Q: The target is a DUF3870 domain-containing protein from Clostridiaceae, or possibly one domain of it: MKYYDDDTVYFISYAKLPTEISAAALHKVVGIGLIINIKTGRIVDVSCTLLTQEAKDFMKSILVGRNVHEEDVDEIIQTIKQRYHGYAQKAVGVATRGTIERYNTWKIEQEKK

The starting design is a 93-residue minibinder: SKAVRFLKRFSPDYSDEELQRFLEAAEKVAKGDDLEELHNAAAVIVAAADESDEPEAQDYHAEAFAVLKASELDVDELRRILRKGLEVIRRLN

Here is the predicted structure of the unmutated complex.
């Protein structure tokens, strides 16, 4: 079991693949979860619903260590666009942005307390 | 239907008829062993569950996401969470 520091939080978001239709006649969906240290802004870990272990591991390799306080979200998403040329690239970018935006919204609300 | 309303949480741009067709197709997918189709159908329900504040939907999301994020996808586990998801969304208002 992996232990995460008390200063970490978990956020997730889902995105539709814009052109991929399943047998059930809806867009396919991908989820991207981030564990973020609230003191430092570092992404500590990544989870996702991509199909293969290699894709899951690759997403960890490019996102772990990035900093959501210090980097523009567009820089983080650009890394996905530049390095991840696999299944669901656009949706992975959308879901990652959504997750970071959920964290940012939550962080702002915590600072008002 | 309750299930259609539940699915609109994540999929508001689909008509009621499209979502009903999804539910019918997902019931058929849940009887098979096609890993990718099981995964795709389950992911839709899991995404909708993420949008719900209902405790049962939150519990389902946590259980089902663990299956979807696993290093090796398991057909029997995907079928289980798809079937469970279909049952859960039929009960919730």
């Amino acid at each position: 079991m992996k232990y995460y520091d008390d200063d970490t939080v978990y956020f997730i978001s889902y995105a539709k693949l814009p052109t991929e239709i399943s047998a059930a006649a809806l867009h396919k969906v991908v989820g991207i979860g981030l564990i973020i240290n609230i003191k430092t802004g570092r992404i500590v870990d990544v989870s996702c619903t991509l199909l293969t272990q290699e894709a899951k591991d690759f997403m960890k390799s490019i996102l772990v260590g990035r900093n959501v306080h210090e980097e523009d979200v567009d820089e983080i998403i650009q890394t996905i666009k530049q390095r991840y040329h696999g299944y669901a690239q656009k949706a992975v970018g959308v879901a990652t942005r959504g997750t970071i935006e959920r964290y940012n919204t939550w962080k702002i609300e915590q600072e008002k307390k | 239907s309750k299930a259609v309303r539940f699915l609109k949480r994540f999929s508001p741009d689909y008509s009621d008829e499209e979502l009903q067709r999804f539910l019918e197709a997902a019931e058929k997918v849940a009887k098979g062993d096609d890993l990718e189709e099981l995964h795709n159908a389950a992911a839709v329900i899991v995404a909708a569950a993420d949008e719900s504040d209902e405790p049962e939907a939150q519990d389902y999301h946590a259980e089902a996401f663990a299956v979807l994020k696993a290093s090796e996808l398991d057909v029997d586990e995907l079928r289980r969470i798809l079937r469970k998801g279909l049952e859960v969304i039929r009960r919730l208002n």

Where does it sit?

A: Across target strands carrying Ile12, Tyr14, Lys16, Val29 and Ser47, the loop from Ser22 to Lys28, and another loop bearing Thr49 and Leu51. Target helices add Gln53, Lys56 and Arg102. The binder's third and fourth helices supply much of the contact. All structures and binding effects here are model predictions, not experimental findings.

Q: How would changing the binder's tyrosine 14 to glutamate, valine 44 to tyrosine, aspartate 59 to glutamate and lysine 69 to alanine affect the interaction?

A: It is predicted to strengthen it, and this becomes the working design. In helix 3, Val44 only grazes target Leu26, His27 and Val29, whereas the larger Tyr44 packs against them. That may outweigh the hydrogen bonding to target His27 that binder position 14 gives up, though no substitution is isolated. Ala69 loosens contact with target Ser47, and Glu59 stays off the interface. Target Lys16 trades a salt bridge with binder Asp13 for hydrogen bonds to Ser11 and the Phe10 backbone.

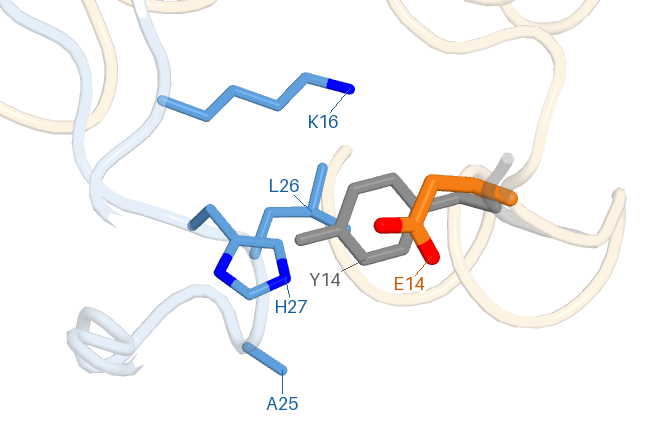
Tyrosine 14 to glutamate, with the old side chain gray, the new one orange, and target Lys16, Ala25, Leu26 and His27 blue. The close-ups each come from a single predicted structure, whose polar contacts are dashed; the text counts only contacts that most of the models share.

Q: With arginine 21 to glutamine, glutamate 37 to isoleucine, histidine 39 to tyrosine and phenylalanine 65 to isoleucine, does the binder hold on as well as before?

A: No, it is predicted to hold far less well. In helix 4, Ile65 keeps target Ile12 and Tyr14 but lacks the ring's reach to Ser47 and Thr49. Ile37 cannot make glutamate's hydrogen bond to the target's Ala23 backbone. Either loss could matter. Tyr39 still engages target Thr49, and position 21 makes no lasting contact.

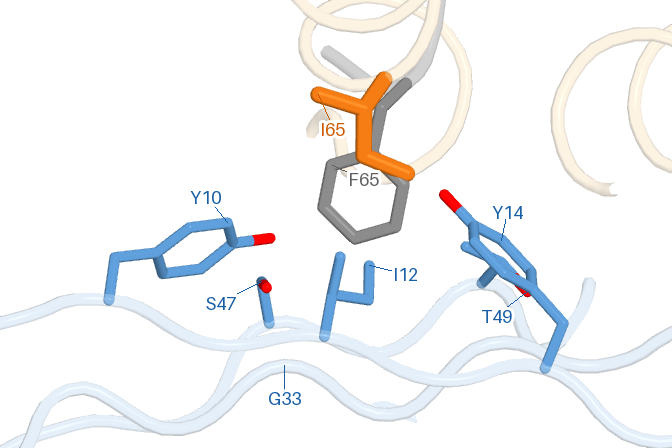
Phenylalanine 65 to isoleucine, beside target Ile12, Tyr14, Ser47 and Thr49.

Q: Would phenylalanine 22 to valine, glutamate 36 to glutamine, alanine 47 to tyrosine and alanine 70 to glutamine be worth keeping?

A: No, predicted binding declines sharply. Val22 loses target Ala24, Gln36 only skims Leu51, and Gln70 drops a backbone hydrogen bond to Lys56. Tyr47 lies against target Tyr14 and Val29, while binder Phe10 loses those same partners, suggesting that the new ring displaces it.

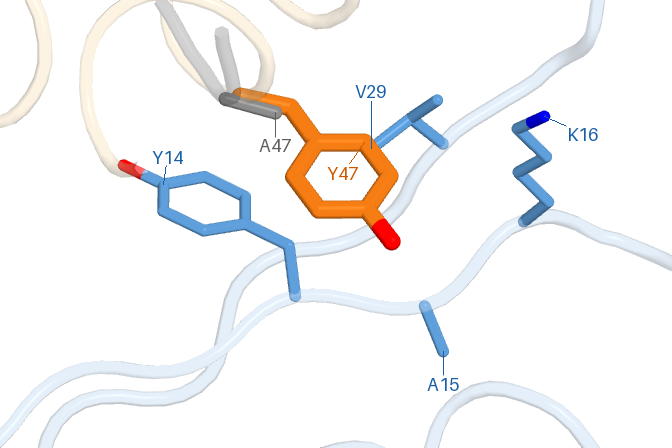
Alanine 47 to tyrosine, with target Tyr14, Ala15, Lys16 and Val29.

Q: How do leucine 19 to phenylalanine and leucine 35 to isoleucine alter recognition of the target?

A: Modelled recognition is about the same, so the working design stays. Phe19 in helix 2 rests more fully on target Leu26, while Ile35 loses a light touch on Leu51. Binder Phe10 and Ala70 also lose backbone hydrogen bonds, so gains and losses may cancel.

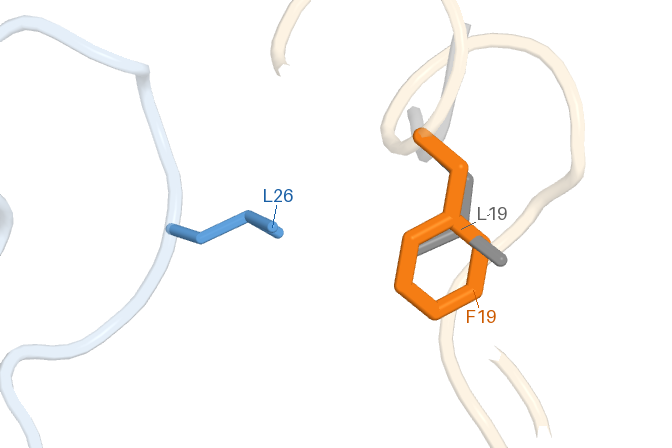
Leucine 19 to phenylalanine, next to target Leu26.

Q: Does glutamate 87 to lysine improve binding?

A: No, it makes predicted binding worse. This reverses a charge in helix 5, but neither side chain steadily touches the target. Binder Phe10 loses its backbone hydrogen bond to target Lys16, yet that also happens in the preceding, neutral design. The contacts don't explain the decline.

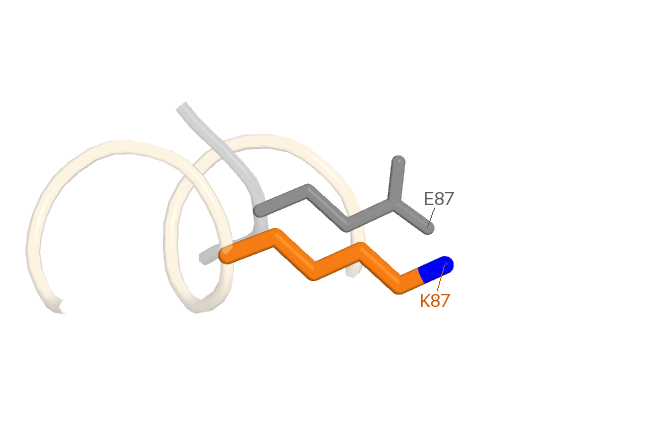
Glutamate 87 to lysine, with no target residue near enough to draw.

Q: Would glutamate 14 to glutamine, leucine 35 to isoleucine, glutamate 36 to arginine and glutamate 72 to histidine be a gain or a loss?

A: A predicted loss. Binder Gln14 leaves target Leu26, Ile35 leaves Leu51, and binder Phe22 and Ala25 come off Ala24. His72, like the glutamate, only brushes target Gln53. Arg36 keeps target Leu51 but puts positive charge near Lys28, which may be unfavorable.

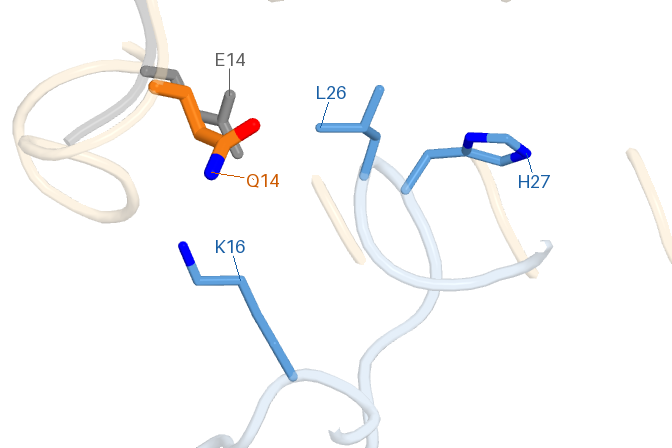
Glutamate 14 to glutamine, near target Lys16, Leu26 and His27.

Q: How would glutamate 18 to asparagine, glutamate 37 to lysine, tyrosine 44 to phenylalanine and alanine 47 to glycine change the interaction?

A: They are expected to weaken it greatly. Lys37 gives up both hydrogen bonding and packing at target Ala23, Asn18 and Phe44 lose Leu26, and Gly47 scarcely reaches Tyr14. Glycine may also destabilize helix 3. New contacts elsewhere, including binder Ala43 on target Val29, apparently don't compensate.

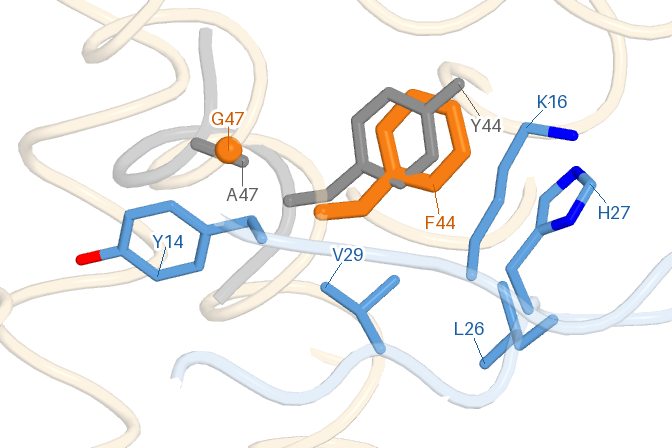
Tyrosine 44 to phenylalanine and alanine 47 to glycine, with target Tyr14, Lys16, Leu26, His27 and Val29.

Q: Does the alanine 43 to phenylalanine variant still hold onto the target as well?

A: No, its predicted hold is far poorer. Ala43, on the contact face of helix 3, lightly touches target Val29. With phenylalanine, no reliable bound arrangement emerges, probably because there is no room for a ring.

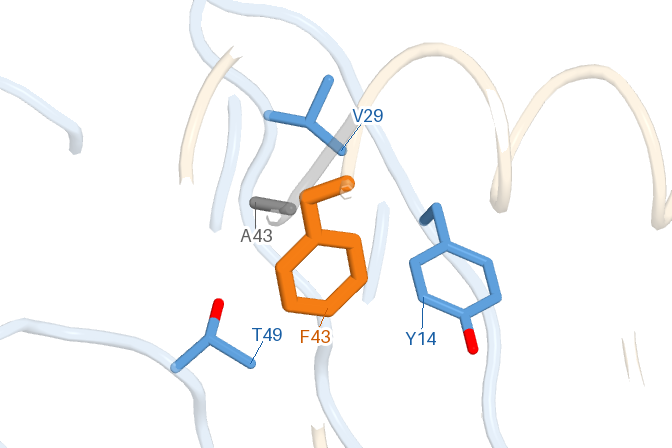
Alanine 43 to phenylalanine, with target Tyr14, Val29 and Thr49.

Q: If valine 67 to isoleucine were adopted, would it be worth keeping?

A: Yes, predicted binding improves, and it joins the working design. The contacts don't show why: this helix 4 position has no stable target partner before or after, and binder Phe10 and Ala70 even lose backbone hydrogen bonds. The extra carbon might improve the binder's internal packing.

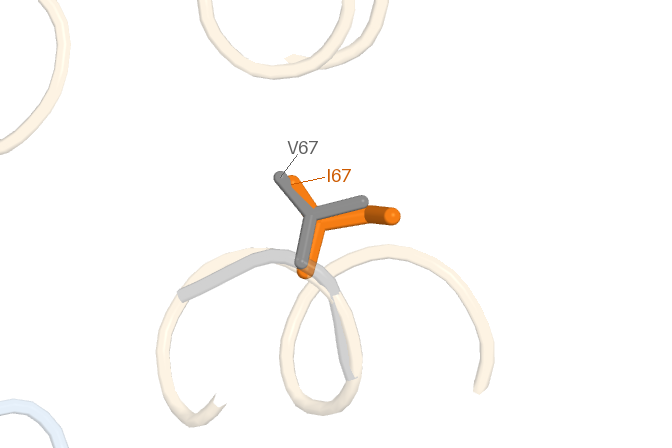
Valine 67 to isoleucine, with no target residue within drawing range.

Q: How do glutamate 37 to arginine and leucine 68 to alanine alter recognition?

A: Predicted recognition worsens greatly, and the binder can't be placed with confidence. In the working design, Glu37 lies lightly against target Ser22 and Ala24, and Leu68 covers Thr49. Removing that cover, reversing the charge beside the target loop, or both could be responsible.

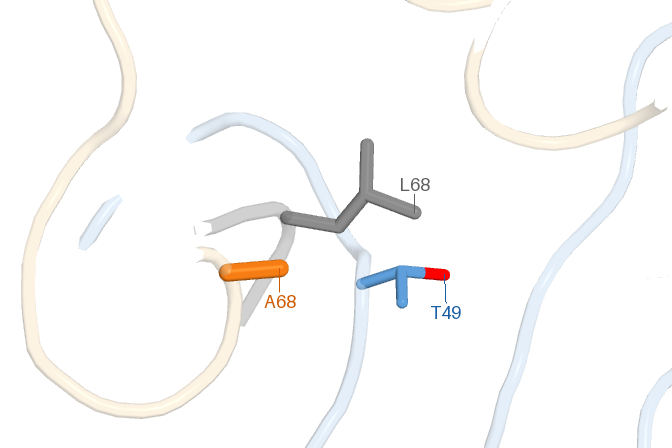
Leucine 68 to alanine, beside target Thr49.

Q: Do glutamate 14 to glutamine, alanine 25 to arginine, alanine 41 to glutamine and glutamate 72 to arginine improve binding?

A: No, computed binding is worse. Binder Gln14 gains packing on target Leu26 and a hydrogen bond to His27, but Arg25 loses alanine's fit against Ala24 and Leu26. A long, charged side chain may suit that nonpolar patch poorly. Binder positions 41 and 72 still make little or no contact.

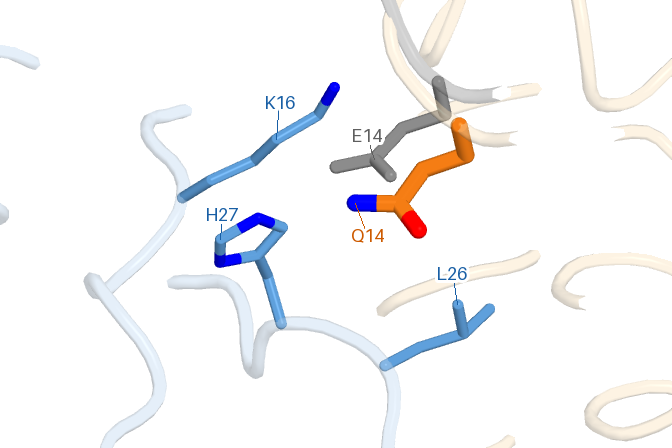
Glutamate 14 to glutamine, shown with target Lys16, Leu26 and His27.

Q: Would valine 46 to isoleucine with arginine 90 to lysine be a gain or a loss?

A: A loss, by the predictions. Binder position 46 rests on target Tyr14 either way, and position 90 in helix 5 stays off the interface. Isoleucine may be too bulky there, but the contacts leave the cause open.

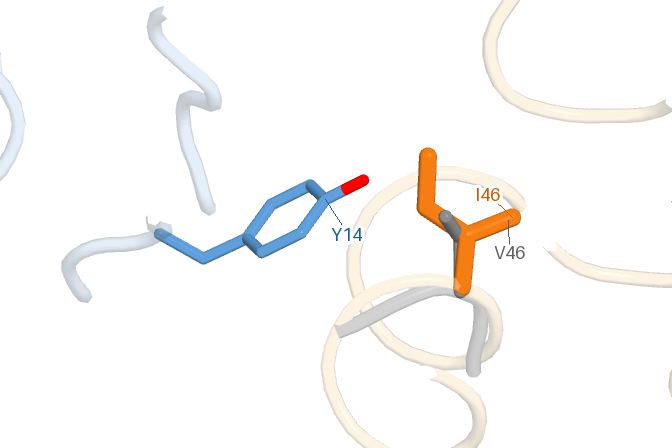
Valine 46 to isoleucine, against target Tyr14.

Q: How would alanine 47 to glutamine change the interaction?

A: It is predicted to weaken it greatly. Gln47 keeps target Tyr14 and adds Val29, so more contact need not mean a better fit. Since designs with tyrosine or glycine here also fare badly, a likely reading is that a methyl group is about the size this spot accepts.

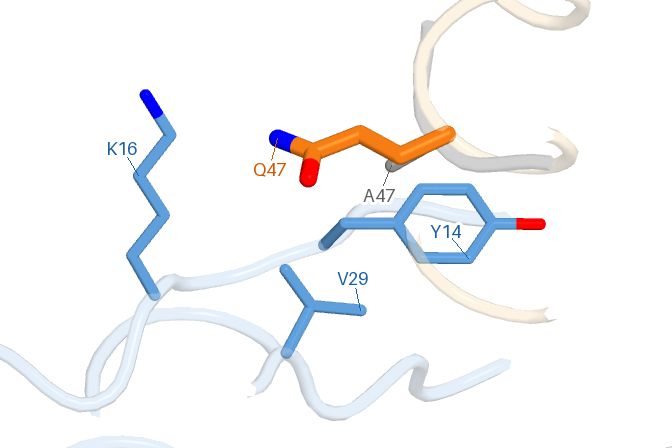
Alanine 47 to glutamine, among target Tyr14, Lys16 and Val29.

Q: With phenylalanine 65 to histidine and serine 71 to tyrosine, does the binder hold on as well?

A: Yes, and even better in the predictions, so both enter the working design. His65 loses target Thr49 but keeps a ring against Ile12 and Tyr14, adding hydrogen bonds to Tyr14 and Ser47. In the loop after helix 4, Ser71 only grazes the target, whereas Tyr71 packs against Gln53 and Asp57 and hydrogen-bonds to both, with a backbone bond in the case of Gln53. Polar rings plausibly suit these partly polar surfaces, though their contributions can't be separated.

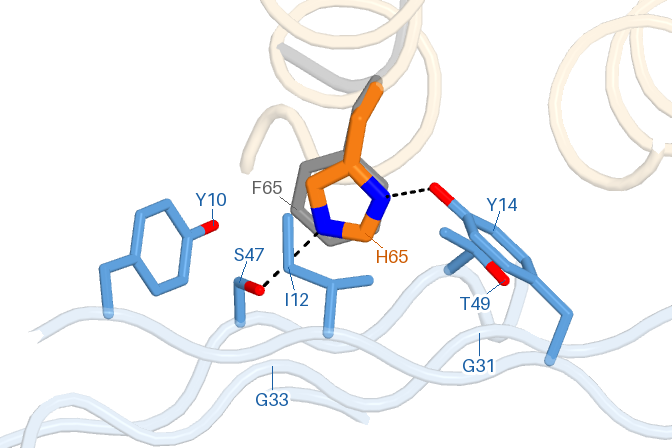
Phenylalanine 65 to histidine, with target Ile12, Tyr14, Ser47 and Thr49.

Q: Would glutamate 36 to leucine and leucine 68 to glutamine be worth keeping?

A: No, expected binding falls steeply. Leu36 still meets target Leu51 but cannot form the salt bridge with Lys28. Gln68 stays on target Thr49 and gains a backbone hydrogen bond to Lys56, yet may bury a polar amide unfavorably. Binder His39, Ala43 and His65 also lose some packing.

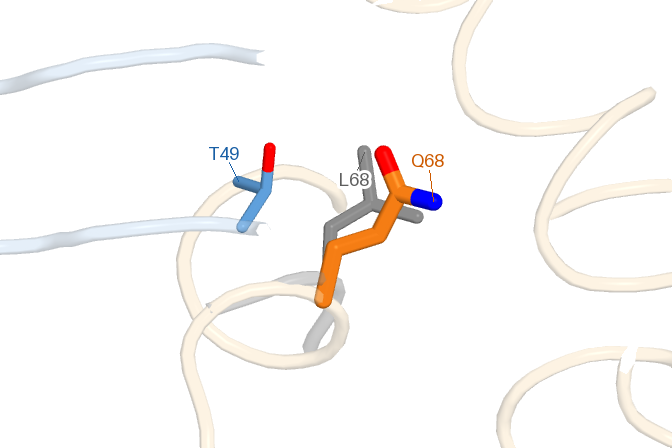
Leucine 68 to glutamine, next to target Thr49.

Q: How do glutamate 14 to valine and aspartate 50 to tryptophan alter recognition?

A: Modelled recognition worsens. Trp50 lies against target Tyr14 and Arg102 and hydrogen-bonds to the Ile12 backbone, but forfeits the salt bridge to Arg102, which may be worth more. Binder Val14 also loses faint contacts with target Leu26 and His27.

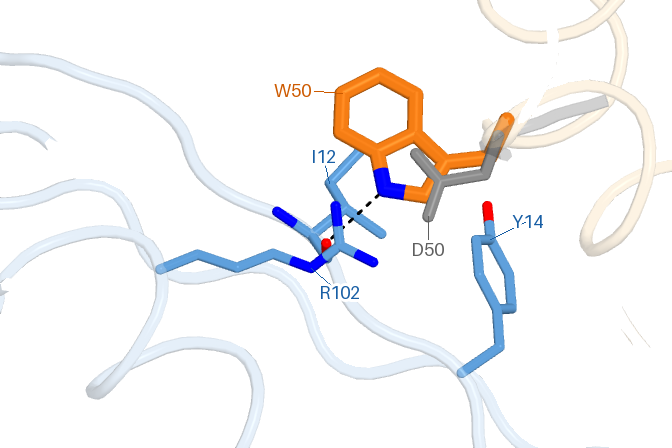
Aspartate 50 to tryptophan, with target Ile12, Tyr14 and Arg102.

Q: Which design is best overall?

A: The one carrying Glu14, Tyr44, Glu59, His65, Ile67, Ala69 and Tyr71. It is predicted to bind far better than the start, with a confidently modelled interface: SKAVRFLKRFSPDESDEELQRFLEAAEKVAKGDDLEELHNAAAYIVAAADESDEPEAQEYHAEAHAILAAYELDVDELRRILRKGLEVIRRLN

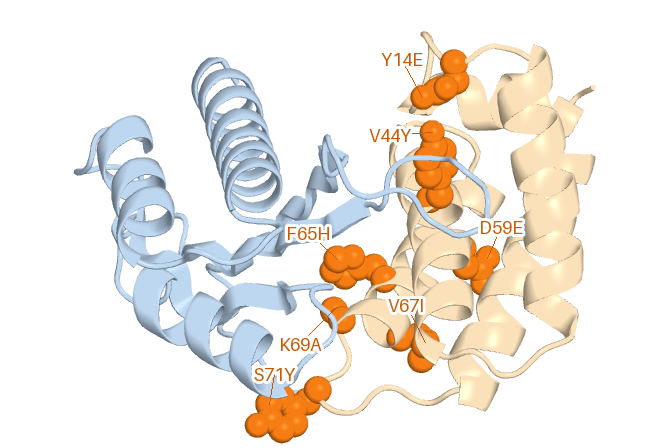
The whole final complex, with the target pale blue, the binder pale orange and side chains that differ from the start as orange spheres.

Q: What does this target want from a binder?

A: The predictions favor a close fit around target Ile12, Tyr14 and Val29, with small side chains at binder Ala43, Val46 and Ala47, an aromatic Phe10, and hydrogen-bonding rings at His61 and His65. Binder Phe22, Ala25 and Tyr44 cover the nonpolar patch at target Ala24 and Leu26, while binder His39 and Leu68 cover Thr49.

Around that center, they favor acidic binder residues: Glu36 for target Lys28, Glu37 for the Ala23 backbone, and Asp50 and Glu51 for Arg102. They also favor binder Tyr71 against target Gln53 and Asp57, and Ile67 away from direct contact.

The clearest thing to avoid is bulk at binder positions 43 and 47, where single substitutions are very costly in the predictions. Replacing binder Leu68 or the acids at 36, 37 and 50 also looks unfavorable, though that evidence comes only from combined substitutions.